Q: What surface does this nanobody cover on its target, the ChsH2 C-terminal OB-fold domain-containing protein from Mycobacteriales?

Target: MTQAVFGSADLLPIPITTDHDSAPFWAGCAQRKLLVALQADGTPVHPPVLVGTEDGPVRWVEAAGTATLHTWTVVRHPVDPAFPAPYAVVLVALTDFPSVRFLGTLDAETELEAGMPMRVRWEERSGVTIPQWEPDR

Starting nanobody: QVKLQESGGGLVQPGGSLRLSCASSVPISRAASIGWYRQAPGKQRELVAGITLEGSTEYADSVKGRFTISRDDAKNTVFLQMNSLTTEDTAVYYCNAYIFDGSTIDNYWGQGTQVTVSS

The predicted pose of the binder on its target:
């Protein structure tokens, strides 16, 4: 089972960016910085639950923006006209925080291989900057 | 050095109102989000209300309709208006902010202010 992926609003026209728990992530994205929430001992919290609690994260740090491809699927039949098929849905794991995973979408014809290097690509969607992922060639 | 200072706590009767203030030593425009938390004796600290840099707000279910968070960027202050208070609102209330510090966002807490709703 994939862990919940912070910033996985690809299937929505506009991501939900209004809550206190996720606000630091979106503020980072607006500066094209991929921020990860850390507990006091350096353990990443993802999704960023417990944010603002005594046991929650104490800081958000910039990740390198590199990842490895964990798995993917190709959507070949349209389920929503706003997202015309075919396209690939990818799941990546950050290289510097491997327990932190992200979803993204790619062109269906993109050549993909498990474990391949990936890098963050910044996409603006309705005034919100969103992390996406592409092969790191 | 970022400092957050709460004020406005005190003793109030059930059904009464209080207004908490959180003053910041740095511009609150540097905060990605500012929130009010509370902690009753023997309980975990919980989010009561939050407000983002853009002005979007969030509330715990237990306070919706009774509490209002707001910000005044010119005064570097965030407020929590608390109406229709009950004894279950008795707690220490803490201001919390996620503030940019170079390439990171750091978490800052105030010292807390006591709110006591008499039974």

A: It covers the loop and helix from Thr17 to Gln31, plus neighbouring strands and loops, including Leu35 and Pro57 to Glu62. Nanobody numbering is sequential along the chain. All structures and outcomes here are model predictions, untested by experiment. Each variant is compared with the reference, the best design so far.

Q: In CDR3, Asn107 hydrogen-bonds to the target's Pro57 backbone, and both pairs backbones with and rests on Val58. Is predicted binding lower or higher after Asn107→Tyr?

A: Lower. No reliable pose emerges, though the ring may be too bulky here.

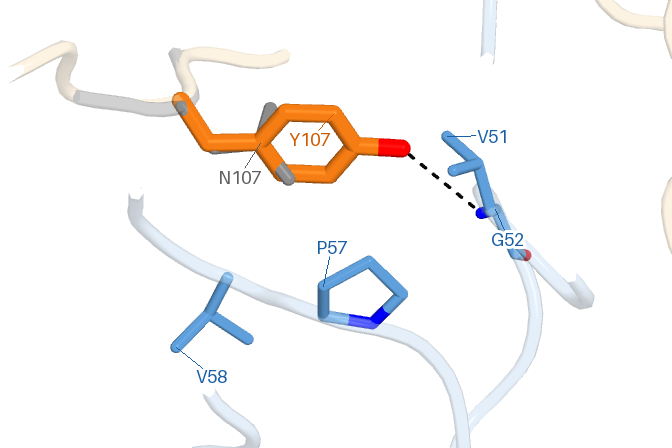
Asn107→Tyr near Pro57 and Val58, with the old side chain gray, the new one orange and target residues blue. These views use one predicted model apiece and draw its polar contacts as dashes; the description keeps to bonds found in a majority of the models.

Q: Thr52 in CDR2 rests on the target's Thr18. Is complex formation favoured or disfavoured by Thr52→Gly?

A: Disfavoured, the model says, and the pose is uncertain. Glycine presumably gives up that contact and loosens the loop.

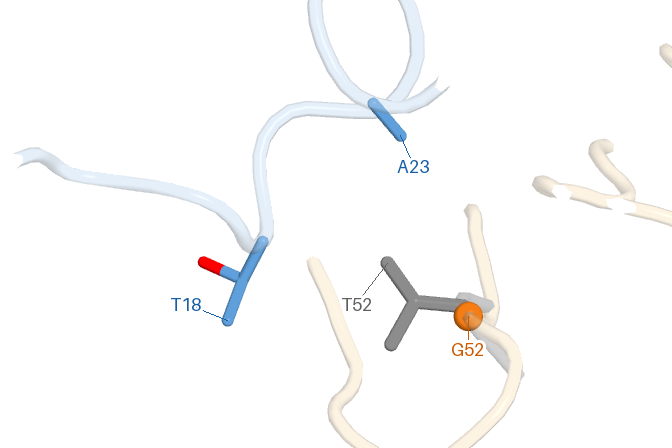
Thr52→Gly near target Thr18 and Ala23.

Q: Ala32 in CDR1 grazes the target's helix. Ile105 in CDR3 sits against its Pro24, Leu35 and Trp60, pairing backbones with Trp60. Would skipping Ala32→Asn with Ile105→Leu mean missing a better binder?

A: No, predicted binding declines sharply. There is no dependable pose, and this pair alone cannot show which substitution is responsible.

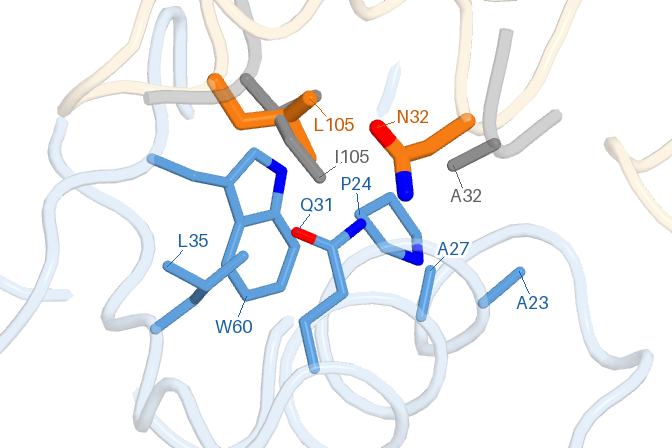
Ala32→Asn and Ile105→Leu near target Ala23, Pro24, Leu35 and Trp60.

Q: Asp106 in CDR3 brushes the target's Val58 and Arg59. Would Asp106→Glu make binding worse or better?

A: Neither, as modelled. Glutamate lies against Arg59 and forms a salt bridge, while the nanobody's Glu58 loses contact with target Asp19. Water may compete too well for that bridge to help.

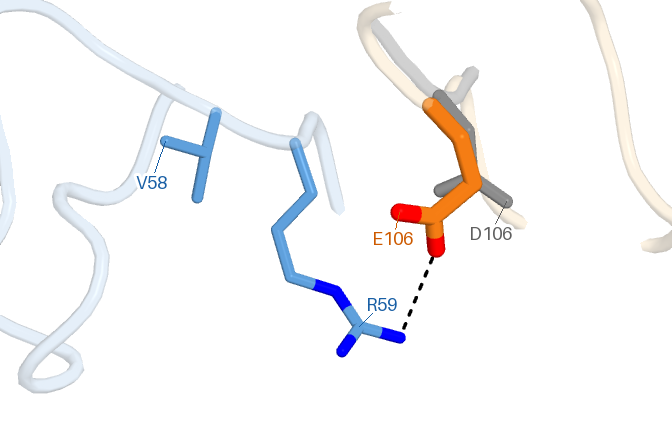
Asp106→Glu beside target Val58 and Arg59.

Q: Ser56 in CDR2 touches the target's Thr18, and Asn107 holds its Pro57 and Val58. Would Ser56→Asn with Asn107→Leu disrupt binding?

A: No, predicted binding is greatly enhanced, and this becomes the reference. Asn56 still touches Thr18. Leu107 gives up the Pro57 bond but keeps both interactions with Val58. A greasy side chain plausibly suits that valine, but neither substitution can be credited alone.

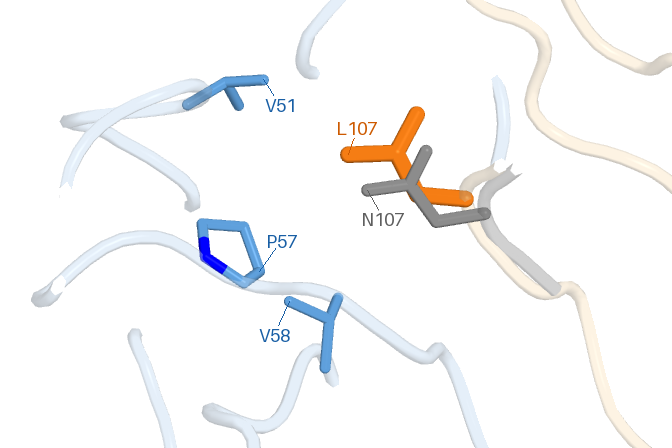
Asn107→Leu beside target Val51, Pro57 and Val58.

Q: Leu107 now lies along the target's Val58, backbone bonded to backbone. Is binding lower or higher after Leu107→Pro?

A: Much lower, by prediction. Proline touches Val58 and Arg59, but the backbone bond disappears, probably because proline has no amide hydrogen to donate. New contacts elsewhere in CDR3 do not compensate.

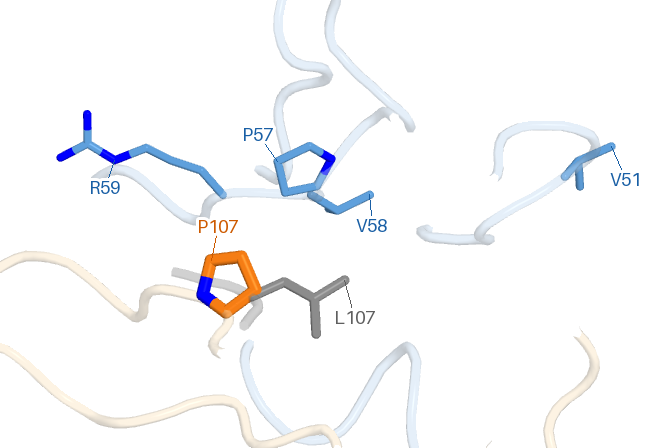
Leu107→Pro beside target Val58 and Arg59.

Q: At that same contact with Val58, is complex formation favoured or disfavoured by Leu107→Tyr?

A: Strongly disfavoured in the model, with no trustworthy pose. Tyrosine fares poorly here in both backgrounds, suggesting limited room.

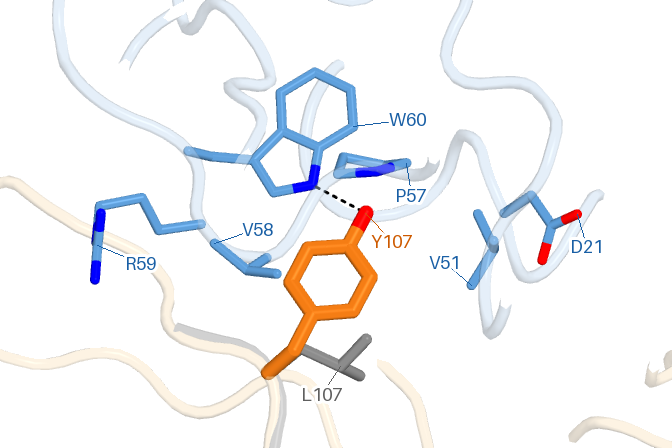
Leu107→Tyr near target Val51, Pro57, Val58 and Trp60.

Q: Ser33 in CDR1 touches and hydrogen-bonds to the target's His20. Would leaving out Ser33→Gln mean missing a better binder?

A: No, predicted binding declines. Glutamine keeps the bond and reaches Ala23, but the nanobody's Tyr37, Asn96 and Tyr98 all lose their hold on His20. The longer side chain seems to crowd out the histidine's other partners.

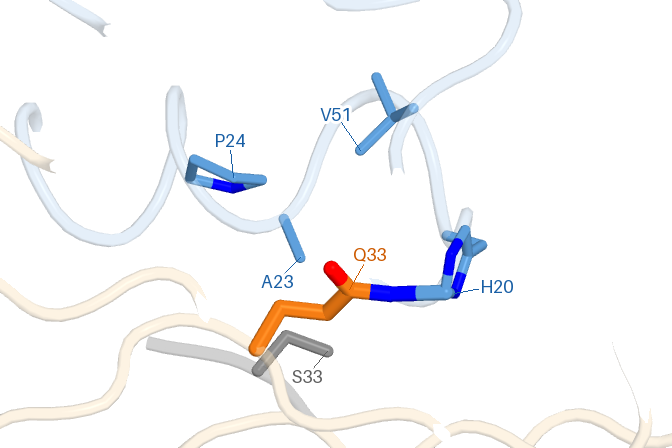
Ser33→Gln beside target His20 and Ala23.

Q: In CDR3, Ser103 skims the target's Glu62 and Thr104 leans on its Arg59. Would Ser103→Asn with Thr104→Val make binding worse or better?

A: Neither is predicted, so the reference stays. Asn103 remains marginal and Val104 touches Val61 instead, apparently an even trade.

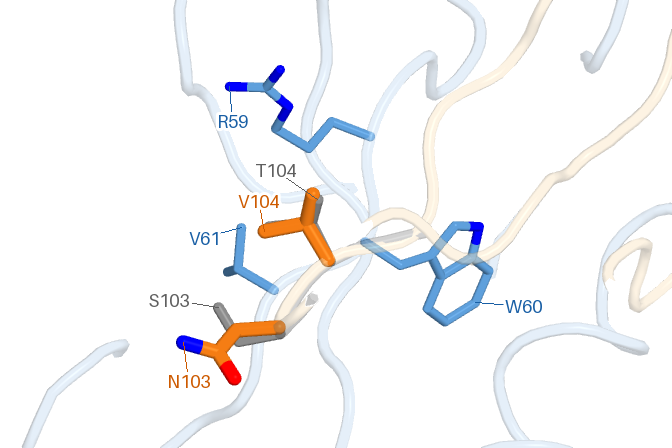
Ser103→Asn and Thr104→Val near target Arg59, Trp60 and Val61.

Q: Phe100 in CDR3 rests on Ala27 in the target's helix. Would Phe100→Trp disrupt binding?

A: No, it enhances predicted binding and is carried forward. Tryptophan spreads across Ala27, Gly28, Gln31 and Leu35. The small alanine and glycine likely leave a shallow surface that a broader ring covers well.

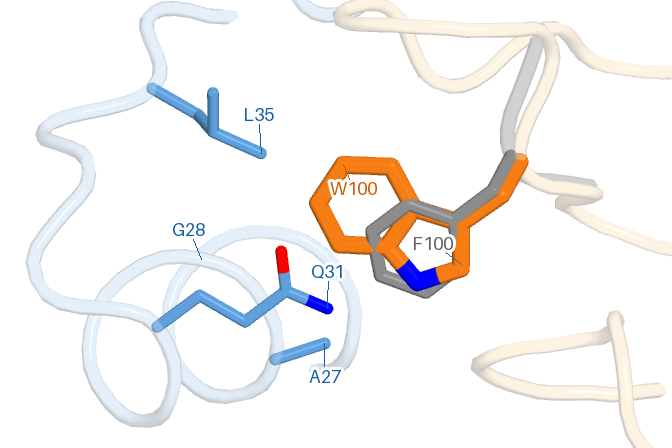
Phe100→Trp against target Ala27, Gly28, Gln31 and Leu35.

Q: Ser33 bonds to the target's His20. Glu58 in CDR2 bonds to that residue's backbone, close to the like-charged Asp19. Is binding lower or higher after Ser33→Asp with Glu58→Gln?

A: Lower, as computed. Both bonds survive and the like-charge pairing goes, but Asn96 and Tyr98 again lose His20. The resemblance to Ser33→Gln points toward position 33, without isolating it.

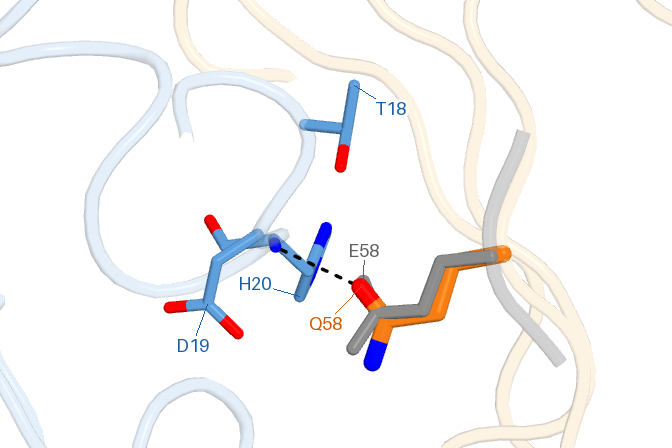
Glu58→Gln near target Thr18, Asp19 and His20.

Q: Ile105 nestles against the target's Pro24 and Leu35 and pairs backbones with Trp60. Is complex formation favoured or disfavoured by Ile105→Arg?

A: Heavily disfavoured in the prediction, leaving no credible pose. A long, charged side chain probably suits neither the shape nor the chemistry of this hydrophobic spot.

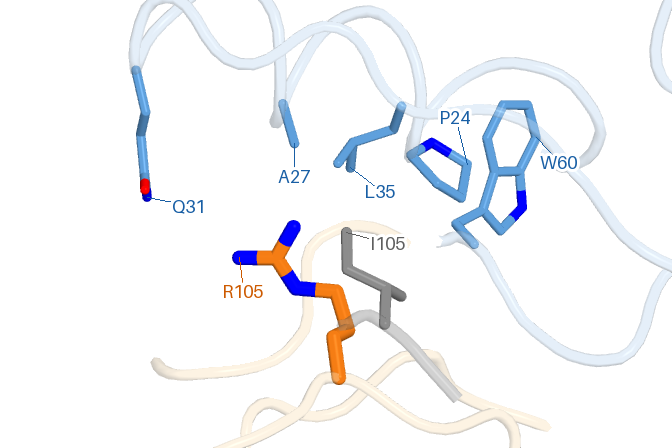
Ile105→Arg laid onto the earlier design's pose, near target Pro24, Leu35 and Trp60.

Q: Tyr98 in CDR3 contacts the target's His20, Pro24, Val51 and Trp60 and bonds to the Pro57 backbone. Ser103 grazes its Lys33, Leu35 and Glu62. Would passing over Tyr98→Phe with Ser103→Gly mean missing a better binder?

A: No, it is expected to bind about the same, and the reference stays. Phenylalanine loses the bond but keeps the packing, while Gly103 only skims Glu62. The ring seems to matter more than its hydroxyl.

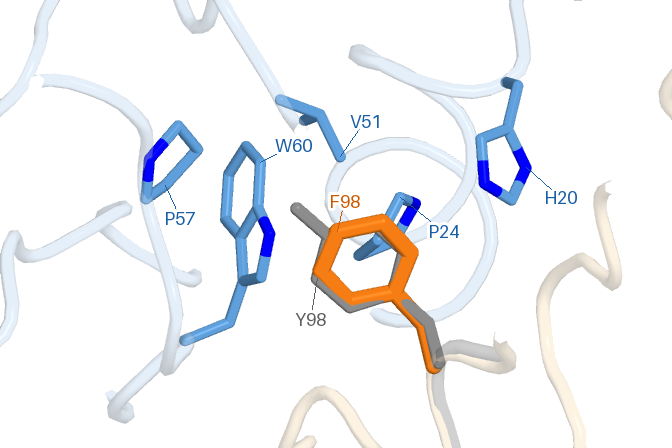
Tyr98→Phe among target His20, Pro24, Val51, Pro57 and Trp60.

Q: Back at Ile105, against the target's Pro24 and Leu35, would Ile105→Lys make binding worse or better?

A: Far worse, the model indicates, with no convincing pose. Like arginine, lysine would bring length and charge to a nonpolar site.

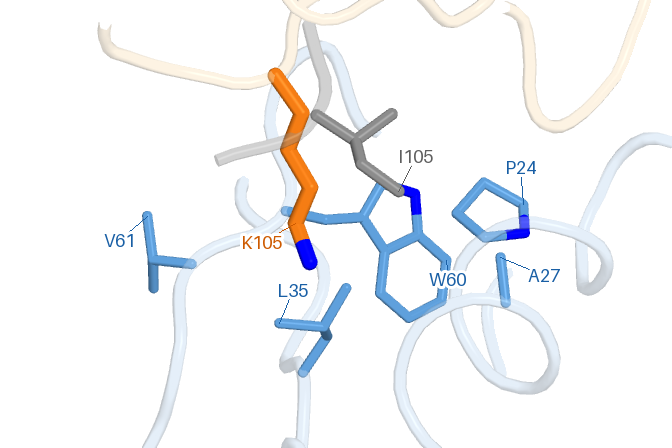
Ile105→Lys laid onto the earlier design's pose, near target Pro24, Leu35 and Trp60.

Q: Asn56 lies against the target's Thr18. Would Asn56→Val disrupt binding?

A: No, predicted binding looks undisturbed, and Asn56 stays. Valine hardly reaches Thr18, so this contact seems dispensable. That hints that Leu107 supplied most of the earlier joint gain.

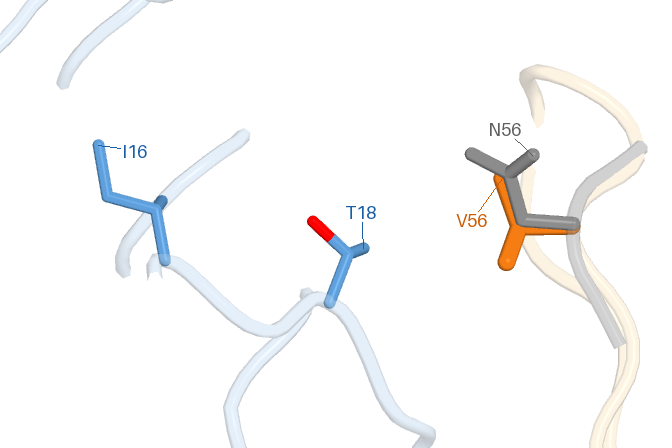
Asn56→Val near target Ile16 and Thr18.

Q: In the current reference, Asp106 forms a salt bridge with the target's Arg59. Is binding lower or higher after Asp106→Tyr?

A: Higher, by prediction, making this the reference. Tyrosine lies against Arg59, and an aromatic face on arginine may offer more than an acid does. Elsewhere, Ala32 settles on target Ala23 and Tyr98 bonds to Asp21, so the gain may not be purely local.

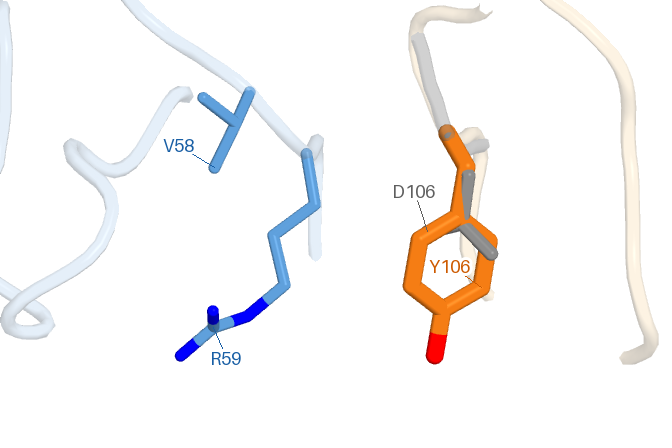
Asp106→Tyr beside target Val58 and Arg59.

Q: Ile105 touches the target's Pro24, Leu35 and Trp60. Is complex formation favoured or disfavoured by Ile105→Leu alone?

A: Strongly disfavoured in the model. Leucine keeps those contacts and the Trp60 backbone bond, so local contacts do not explain it. Farther away, Ser33 loses His20 and Ala32 loses Ala23, although Tyr37 gains a bond to His20. Isoleucine's branching near the backbone may help seat the whole nanobody.

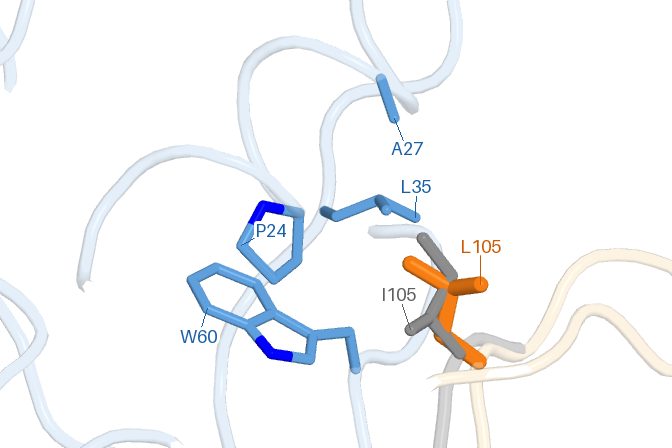
Ile105→Leu among target Pro24, Ala27, Leu35 and Trp60.

Q: Which design comes out best?

A: The one carrying Ser56→Asn, Phe100→Trp, Asp106→Tyr and Asn107→Leu. It is predicted to bind far better than the start, with a confidently modelled interface.

Final nanobody: QVKLQESGGGLVQPGGSLRLSCASSVPISRAASIGWYRQAPGKQRELVAGITLEGNTEYADSVKGRFTISRDDAKNTVFLQMNSLTTEDTAVYYCNAYIWDGSTIYLYWGQGTQVTVSS

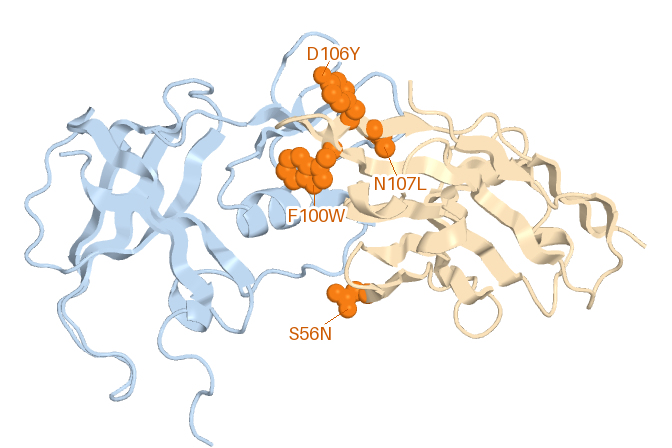
The final complex, with the target pale blue, the nanobody pale orange and side chains that differ from the start as orange spheres.

Q: What does this target want from a binder?

A: The predictions favour a CDR3 that pairs backbones with the target's Val58 and Trp60 and presents well-fitted hydrophobic side chains. That means isoleucine specifically at 105, leucine at 107, tryptophan at 100 over the helix, tyrosine at 106 against Arg59, and an aromatic ring at 98.

Around the target's His20, they favour a small serine at 33, leaving room for Asn96 and Tyr98, with Thr52 retained beside target Thr18. Positions 56, 103 and 104 appear tolerant of the changes tried. They argue against charge or even leucine at 105, proline or tyrosine at 107, glycine at 52, and larger side chains at 33.